The target is a bacterial plasmid stabilization protein.

Target sequence: MKIYWSPLAVEKLENIFEYISKEDAAAADKLIGKIFKKVEVLSKFPQRVRKVPETNREEIREVFESEYRIIYRVEPKRVIVLSIRNFKQLLPVKDLK

Starting binder sequence: MKELLKKMKKYFSEEESKEVDEPYSIAENKNLSKKERKEALYELALNILMHYMKRSGNEELKKLREEAFKEIKEMIKEIEQ

Co-folded model of the target and the binder:
């Protein structure tokens, strides 16, 4: 199953990289590598993870890496990474509901 | 976009250059479906970011990537219309 990254998800990934790399480039590289590894697993097992609790849509799923939620959509022939959010920043109380 | 990619490829290996050329060629081919062209633009955006991160101290490449990303967003909007 092929994995695609939406422009929003790419923006989020870049923002995370730039934010952390200002203080610790090695930590930024390590985190980005962990995120890529976690997403790579989705090509093999896209259905094994839980639904996003903020929505009832069955195709919207999430996985966690460190303090980040990786939100993706499962489609018949592909997986699209939609966004990455910091878990501690909250609930996008007003965004996903 | 062609000129932005040309400038960025000065910093890329041969393999990295293929990874941006191939999705770009798909994205600009108006004979292909909207879905295929949009998927290629997603791939282009990700590959540009991945190659930039290997060279994160390069300010010229950073600016080129930011410009390319804006154009990719515009191309996706045009395809959807």
């Amino acid at each position: 199953m092929k994995i695609y990254w939406s422009p929003l998800a790419v923006e989020k990934l870049e923002n995370i990289f730039e934010y952390i790399s200002k203080e610790d480039a090695a930590a930024a590289d390590k985190l980005i590598g962990k995120i890529f590894k976690k997403v790579e697993v989705l090509s093999k097992f896209p259905q094994r993870v839980r639904k996003v609790p903020e929505t009832n849509r069955e195709e919207i799923r999430e996985v966690f890496e460190s303090e980040y939620r990786i939100i993706y959509r499962v489609e018949p022939k592909r997986v699209i990474v939609l966004s990455i959010r910091n878990f501690k920043q909250l609930l996008p109380v007003k965004d996903l509901k | 976009m062609k000129e932005l990619l040309k400038k960025m490829k000065k910093y890329f290996s041969e393999e990295e250059s293929k990874e941006v050329d191939e999705p770009y060629s798909i994205a600009e081919n108006k004979n292909l479906s909207k879905k295929e062209r949009k998927e290629a633009l997603y791939e282009l955006a990700l590959n540009i970011l991945m190659h930039y991160m290997k060279r994160s101290g390069n300010e010229e490449l950073k600016k080129l990537r930011e410009e390319a990303f804006k154009e990719i967003k515009e191309m996706i909007k045009e395809i959807e219309q």

Every structure and outcome here came from computed predictions of the interface, with nothing measured.

## Design 1: M53Y

We begin on the binder's third helix with M53Y. The original methionine rested against a hydrophobic group of target residues, Phe17, Ile32 and Phe36. Grafting M53Y onto the starting design left its predicted grip on the target about the same.

The tyrosine kept the target's Ile32 and Phe36 and exchanged Phe17 for Gly33, while the binder's Leu49 picked up Phe17. The gains and losses may simply have balanced. The starting design remained the running best.

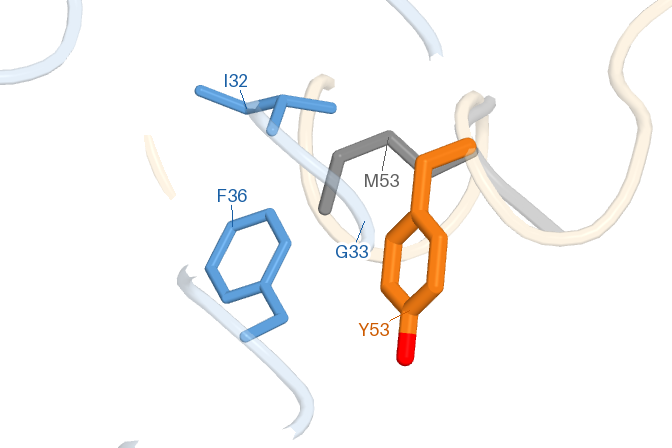
M53Y beside target Ile32, Gly33 and Phe36, with the old side chain in gray, the new one in orange and target residues in blue. These views use one predicted model apiece and draw its polar contacts as dashes; the discussion ignores those that don't recur across predictions.

## Design 2: L46R

Two turns back along that helix, L46R replaced a leucine that lay against the target's Trp5 and Phe36. By the model's reckoning, this variant was a weaker binder than the running best.

It could not be placed reliably on the target. A likely explanation is that those two aromatic rings suited a hydrophobic partner and offered a charge too little in return for leaving water. Leu46 stayed.

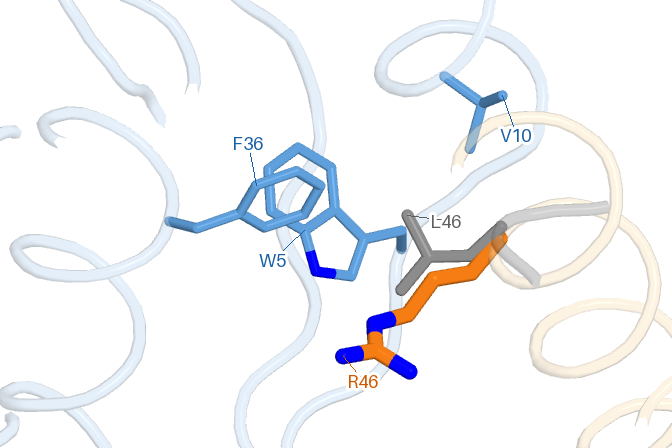
L46R with target Trp5, Val10 and Phe36.

## Design 3: L49I + M50I

Next came two neighbors, L49I + M50I. The binder's Leu49 touched the target's Val10, Leu13 and Glu14, and its Met50 touched target Phe36. Computed against the running best, the outcome was negative for binding.

No trustworthy pose emerged. Isoleucine branches close to the backbone and may have fitted this stretch of helix poorly, but we cannot tell which mutation was responsible. Neither was kept.

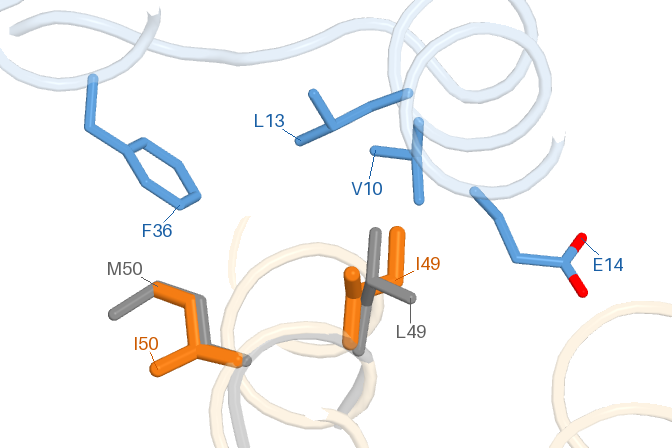
L49I + M50I with target Val10, Leu13, Glu14 and Phe36.

## Design 4: S56Q

S56Q takes us into the loop after the binder's third helix, where the serine sat against the target's Phe17. Adding it to the running best left the modelled grip essentially unchanged.

The longer glutamine reached the target's Asp29 and hydrogen-bonded to its backbone. The binder also shifted, and its Glu39 lost a salt bridge to target Arg78, so the new bond was perhaps paid for elsewhere. Ser56 was retained.

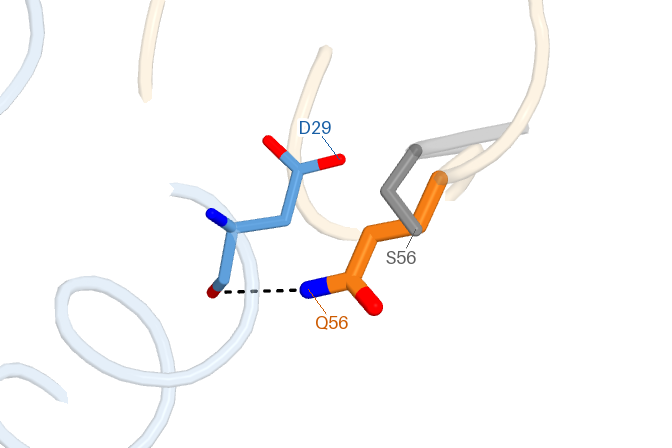
S56Q with target Asp29.

## Design 5: K35E + L49F

Now consider K35E + L49F, both on the third helix. The binder's Lys35 sat near another positive charge, target Arg78, while its Leu49 touched the target's Val10, Leu13 and Glu14. The model judged this variant a stronger binder than the running best.

Glu35 formed a salt bridge with target Arg78, and Phe49 lay across the target's Leu13, Glu14 and Phe17. Turning repulsion into attraction could have helped, as could the broader hydrophobic surface, and this design alone cannot divide the credit. Both mutations entered the running best.

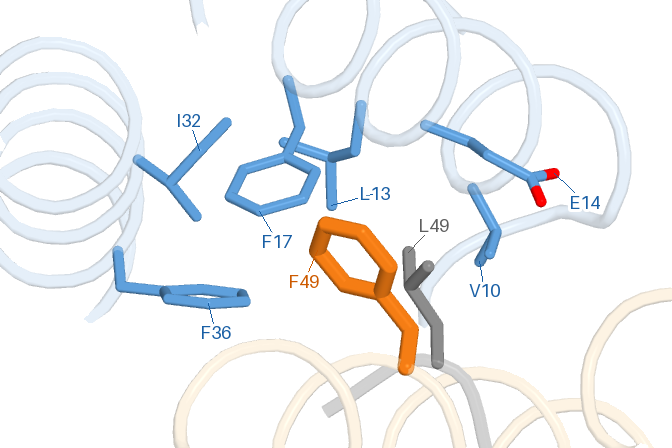
L49F with target Val10, Leu13, Glu14, Phe17, Ile32 and Phe36.

## Design 6: Y42R

Y42R changed a third-helix tyrosine that stretched along the target's Tyr4, Trp5, Ser6 and Pro7. Set against the running best, the computed outcome was strongly negative for binding.

The prediction did not settle on a dependable pose. The flat ring probably supported that whole run of target residues in a way that a flexible, charged arginine could not. Tyr42 stayed.

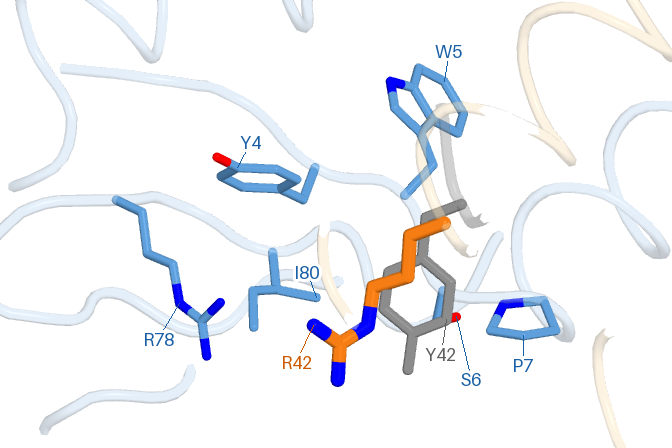
Y42R with target Tyr4, Trp5, Ser6, Pro7, Arg78 and Ile80.

## Design 7: F49W + Y52F

F49W + Y52F exchanged two aromatic residues on the same helix. The binder's Phe49 contacted the target's Leu13, Glu14 and Phe17, and its Tyr52 hydrogen-bonded to target Glu18. Grafting the pair onto the running best greatly loosened its predicted grip.

The binder's placement was too uncertain to read contacts from. Tryptophan may have been too bulky, and phenylalanine lacks tyrosine's hydrogen-bonding hydroxyl. Either or both could have mattered, and both were dropped.

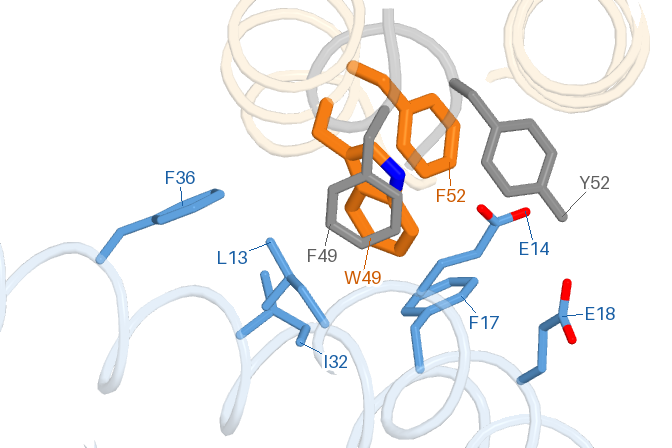
F49W + Y52F with target Leu13, Glu14, Phe17, Glu18, Ile32 and Phe36.

## Design 8: M53I

M53I brings us back to the binder's Met53, which by now touched the target's Phe17 and Ile32. By the model's reckoning, the variant bound more strongly than the running best.

Isoleucine kept only the contact with target Phe17, so the contacts do not explain the gain. Possibly a compact, less flexible side chain cost less to hold in place. M53I was carried forward.

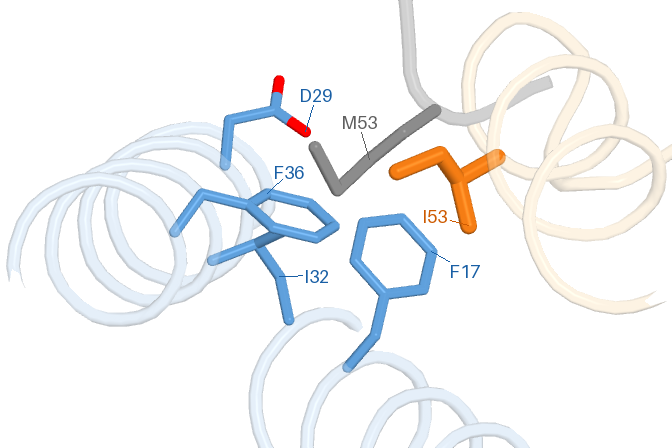
M53I with target Phe17, Asp29, Ile32 and Phe36.

## Design 9: F49L

F49L restored the binder's original leucine, replacing a ring that now lay on the target's Val10, Leu13 and Glu14. The computed comparison with the running best came out negative for binding.

Of those three, leucine reached only Leu13. Farther away, binder Glu35 lost its salt bridge to target Arg78, and binder Glu39 lost its hold on target Tyr4. With position 49 changed alone, we can infer that the ring itself contributed, perhaps by helping seat the whole helix. Phe49 stayed.

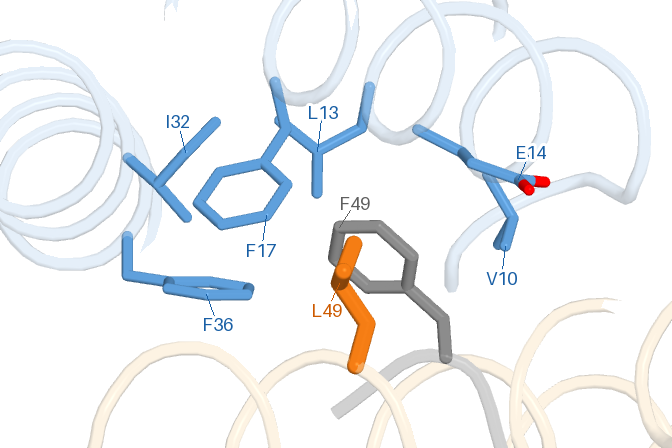
F49L with target Val10, Leu13, Glu14, Phe17, Ile32 and Phe36.

## Design 10: Y42K

Y42K put lysine in place of the binder's Tyr42, whose target contacts now included Ile80 as well as Tyr4 through Pro7. Introducing it into the running best sharply weakened the predicted grip.

As with arginine, there was no convincing bound arrangement. A slender chain with a positive tip was apparently a poor substitute for a broad ring, and the mutation was discarded.

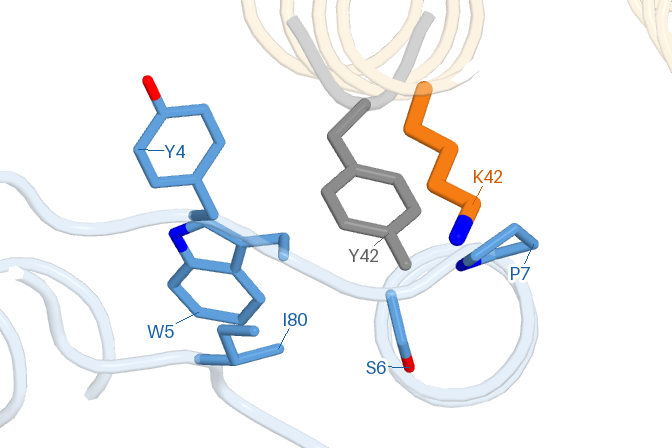
Y42K with target Tyr4, Trp5, Ser6, Pro7 and Ile80.

## Design 11: M50K

M50K placed a charge on the third helix where a methionine leaned on the target's Phe36. The model rated this variant a stronger binder than the running best.

The lysine still touched target Phe36, and the binder's Phe49 now reached that ring too. Lysine has a hydrocarbon stem, which plausibly preserved the packing while its charged tip stayed in water. M50K joined the running best.

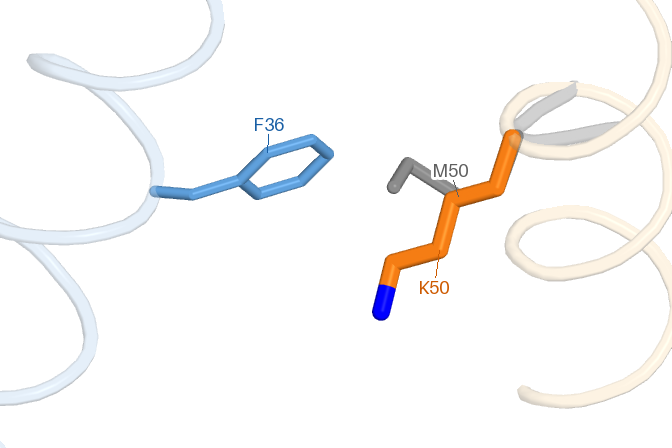
M50K with target Phe36.

## Design 12: K73R

Over on the binder's fourth helix, K73R changed a lysine that touched the target's Pro7 and formed a salt bridge with its Glu11. Computed against the running best, the result was heavily negative for binding.

Arginine paired with target Glu14 instead. Despite some new contacts elsewhere, binder Glu39 lost its salt bridge to target Arg78, and binder Glu43 came away from target Tyr4. Keeping the charge was not enough, possibly because the change of partner disturbed the rest of the interface. Lys73 stayed.

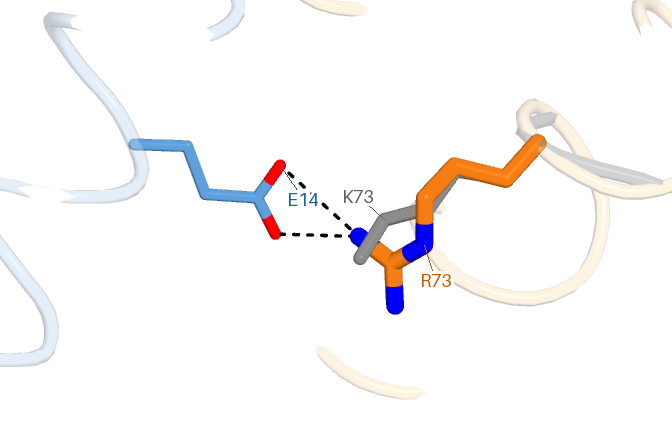
K73R with target Glu14.

## Design 13: A45N

A45N altered a small third-helix residue that only grazed the target's Val10. Grafting it onto the running best improved the predicted grip.

The asparagine itself merely brushed target Pro7 and Val10. The binder's Phe69 gained a contact with target Pro7, while its Phe49 lost target Ile32 and Phe36. These contacts offer no clear explanation, though a subtle reseating is possible. A45N was carried forward.

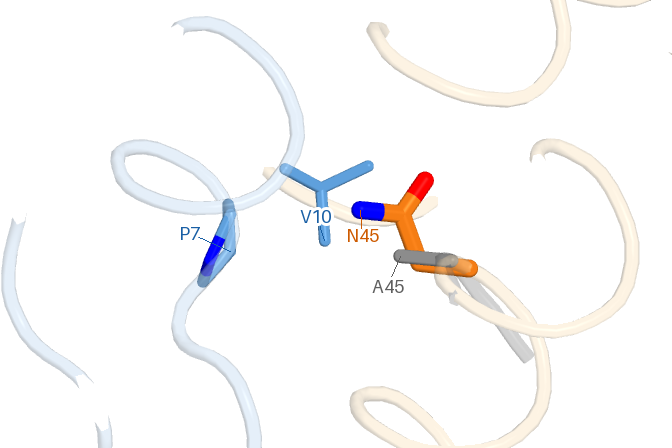
A45N with target Pro7 and Val10.

## Design 14: Y42K

Y42K came up again, now in a binder carrying Asn45 and Lys50. The tyrosine still covered the target's Tyr4 through Pro7, plus Ile80. By the model's reckoning, this variant was a far weaker binder than the running best.

This time there was a pose to inspect. The lysine made none of the ring's contacts and sat near the positive charge of target Arg78. Lost packing together with repulsion is a reasonable explanation, and would fit the earlier arginine too. The running best kept Tyr42.

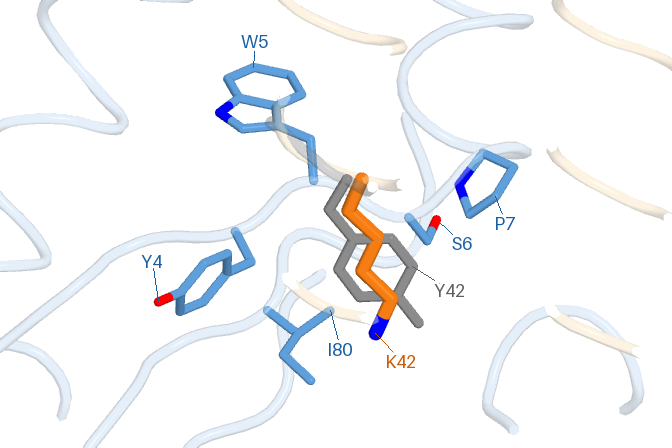
Y42K among target Tyr4, Trp5, Ser6, Pro7 and Ile80.

## Design 15: F69S

F69S removed a fourth-helix ring that rested on the target's Pro7 and Glu11. Compared with the running best, the computed outcome was roughly flat for binding.

Serine made no lasting contact with the target, but binder Phe49 regained target Phe36 and binder Arg65 settled against target Glu14. The ring seems to have been dispensable, perhaps because other residues compensated. With no clear gain, Phe69 remained.

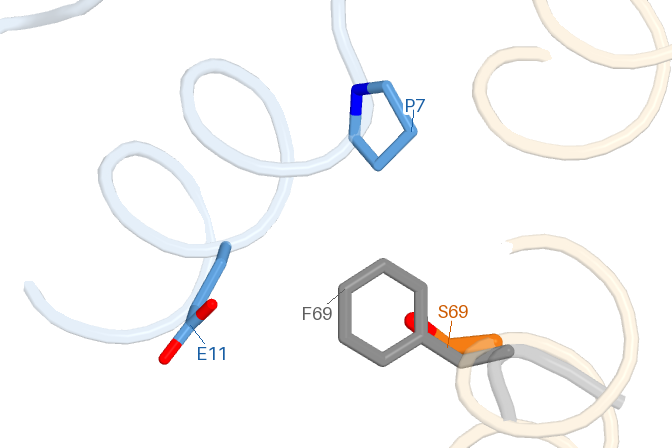
F69S with target Pro7 and Glu11.

## Design 16: E43Y + F69M

E43Y + F69M involved both contacting helices. The binder's Glu43 formed a salt bridge with target Lys2 and touched target Tyr4, while its Phe69 met the target's Pro7 and Glu11. Adding the pair to the running best loosened the modelled grip by a large margin.

Tyr43 hydrogen-bonded to the backbone of target Ile3, and Met69 found no stable partner. The binder shifted, and its Glu35 and Glu39 both lost their salt bridges to target Arg78. Since serine had been tolerated at position 69, E43Y is the likelier cause, though it was never tested alone. Neither was kept.

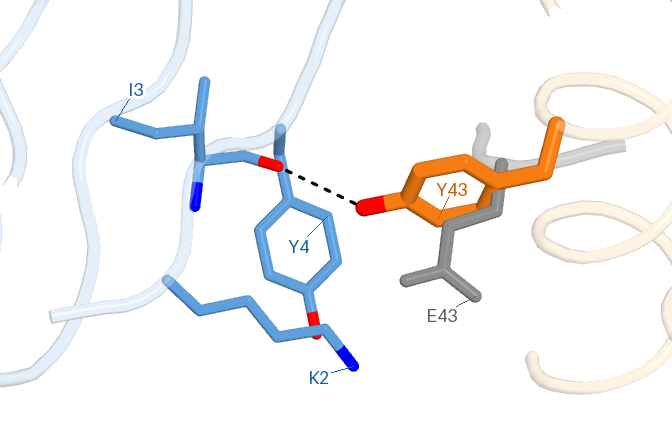
E43Y with target Lys2, Ile3 and Tyr4.

## Design 17: N45Y

N45Y put a large ring where the binder's asparagine lightly touched target Pro7 and Val10. The model judged this variant a weaker binder than the running best.

The tyrosine pressed against both residues and hydrogen-bonded to target Glu11. However, binder Phe69 lost target Pro7 and Glu11, and binder Tyr42 lost target Ile80. The new ring may have made its contacts by crowding its neighbors. Asn45 stayed.

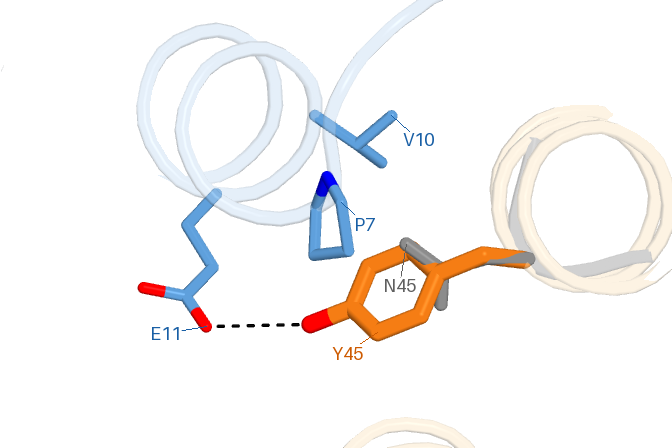
N45Y with target Pro7, Val10 and Glu11.

## The overall best

The best binder by prediction was design 13, carrying K35E + A45N + L49F + M50K + M53I. It was expected to bind far better than the starting design, and its interface was modelled with confidence.

Final binder sequence: MKELLKKMKKYFSEEESKEVDEPYSIAENKNLSKEERKEALYELNLNIFKHYIKRSGNEELKKLREEAFKEIKEMIKEIEQ

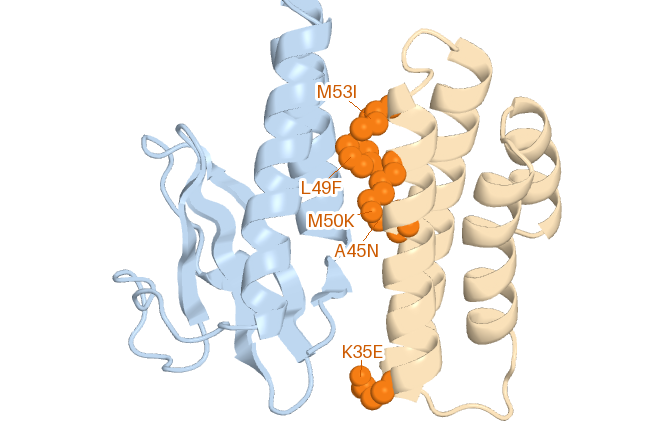
The whole final complex, with the target in pale blue, the binder in pale orange and side chains that differ from the start as orange spheres.

So what does this target want? The predictions favored a hydrophobic stripe along the binder's third helix. Tyr42 covered the target's Tyr4 through Pro7 and Ile80, Leu46 met the target's Trp5, Val10 and Phe36, and Phe49 lay on the target's Val10, Leu13 and Glu14. Around that stripe, they preferred a modest asparagine at binder position 45, lysine at 50 and a compact isoleucine at 53.

The favored design also matched the target's charges. Binder Glu35 and Glu39 paired with target Arg78, binder Glu43 with target Lys2, and binder Arg65 with target Glu14, although none of these pairs was tested in isolation. At binder position 73, lysine was much preferred to arginine, even though its salt bridge was absent from the final model. Positions 56 and 69 each tolerated a quite different side chain.

The predictions argued against positive side chains at binder positions 42 and 46, a return to leucine at 49 and a bulky ring at 45. They also disfavored the paired mutations that put isoleucine or tryptophan at 49 or removed the acid at 43.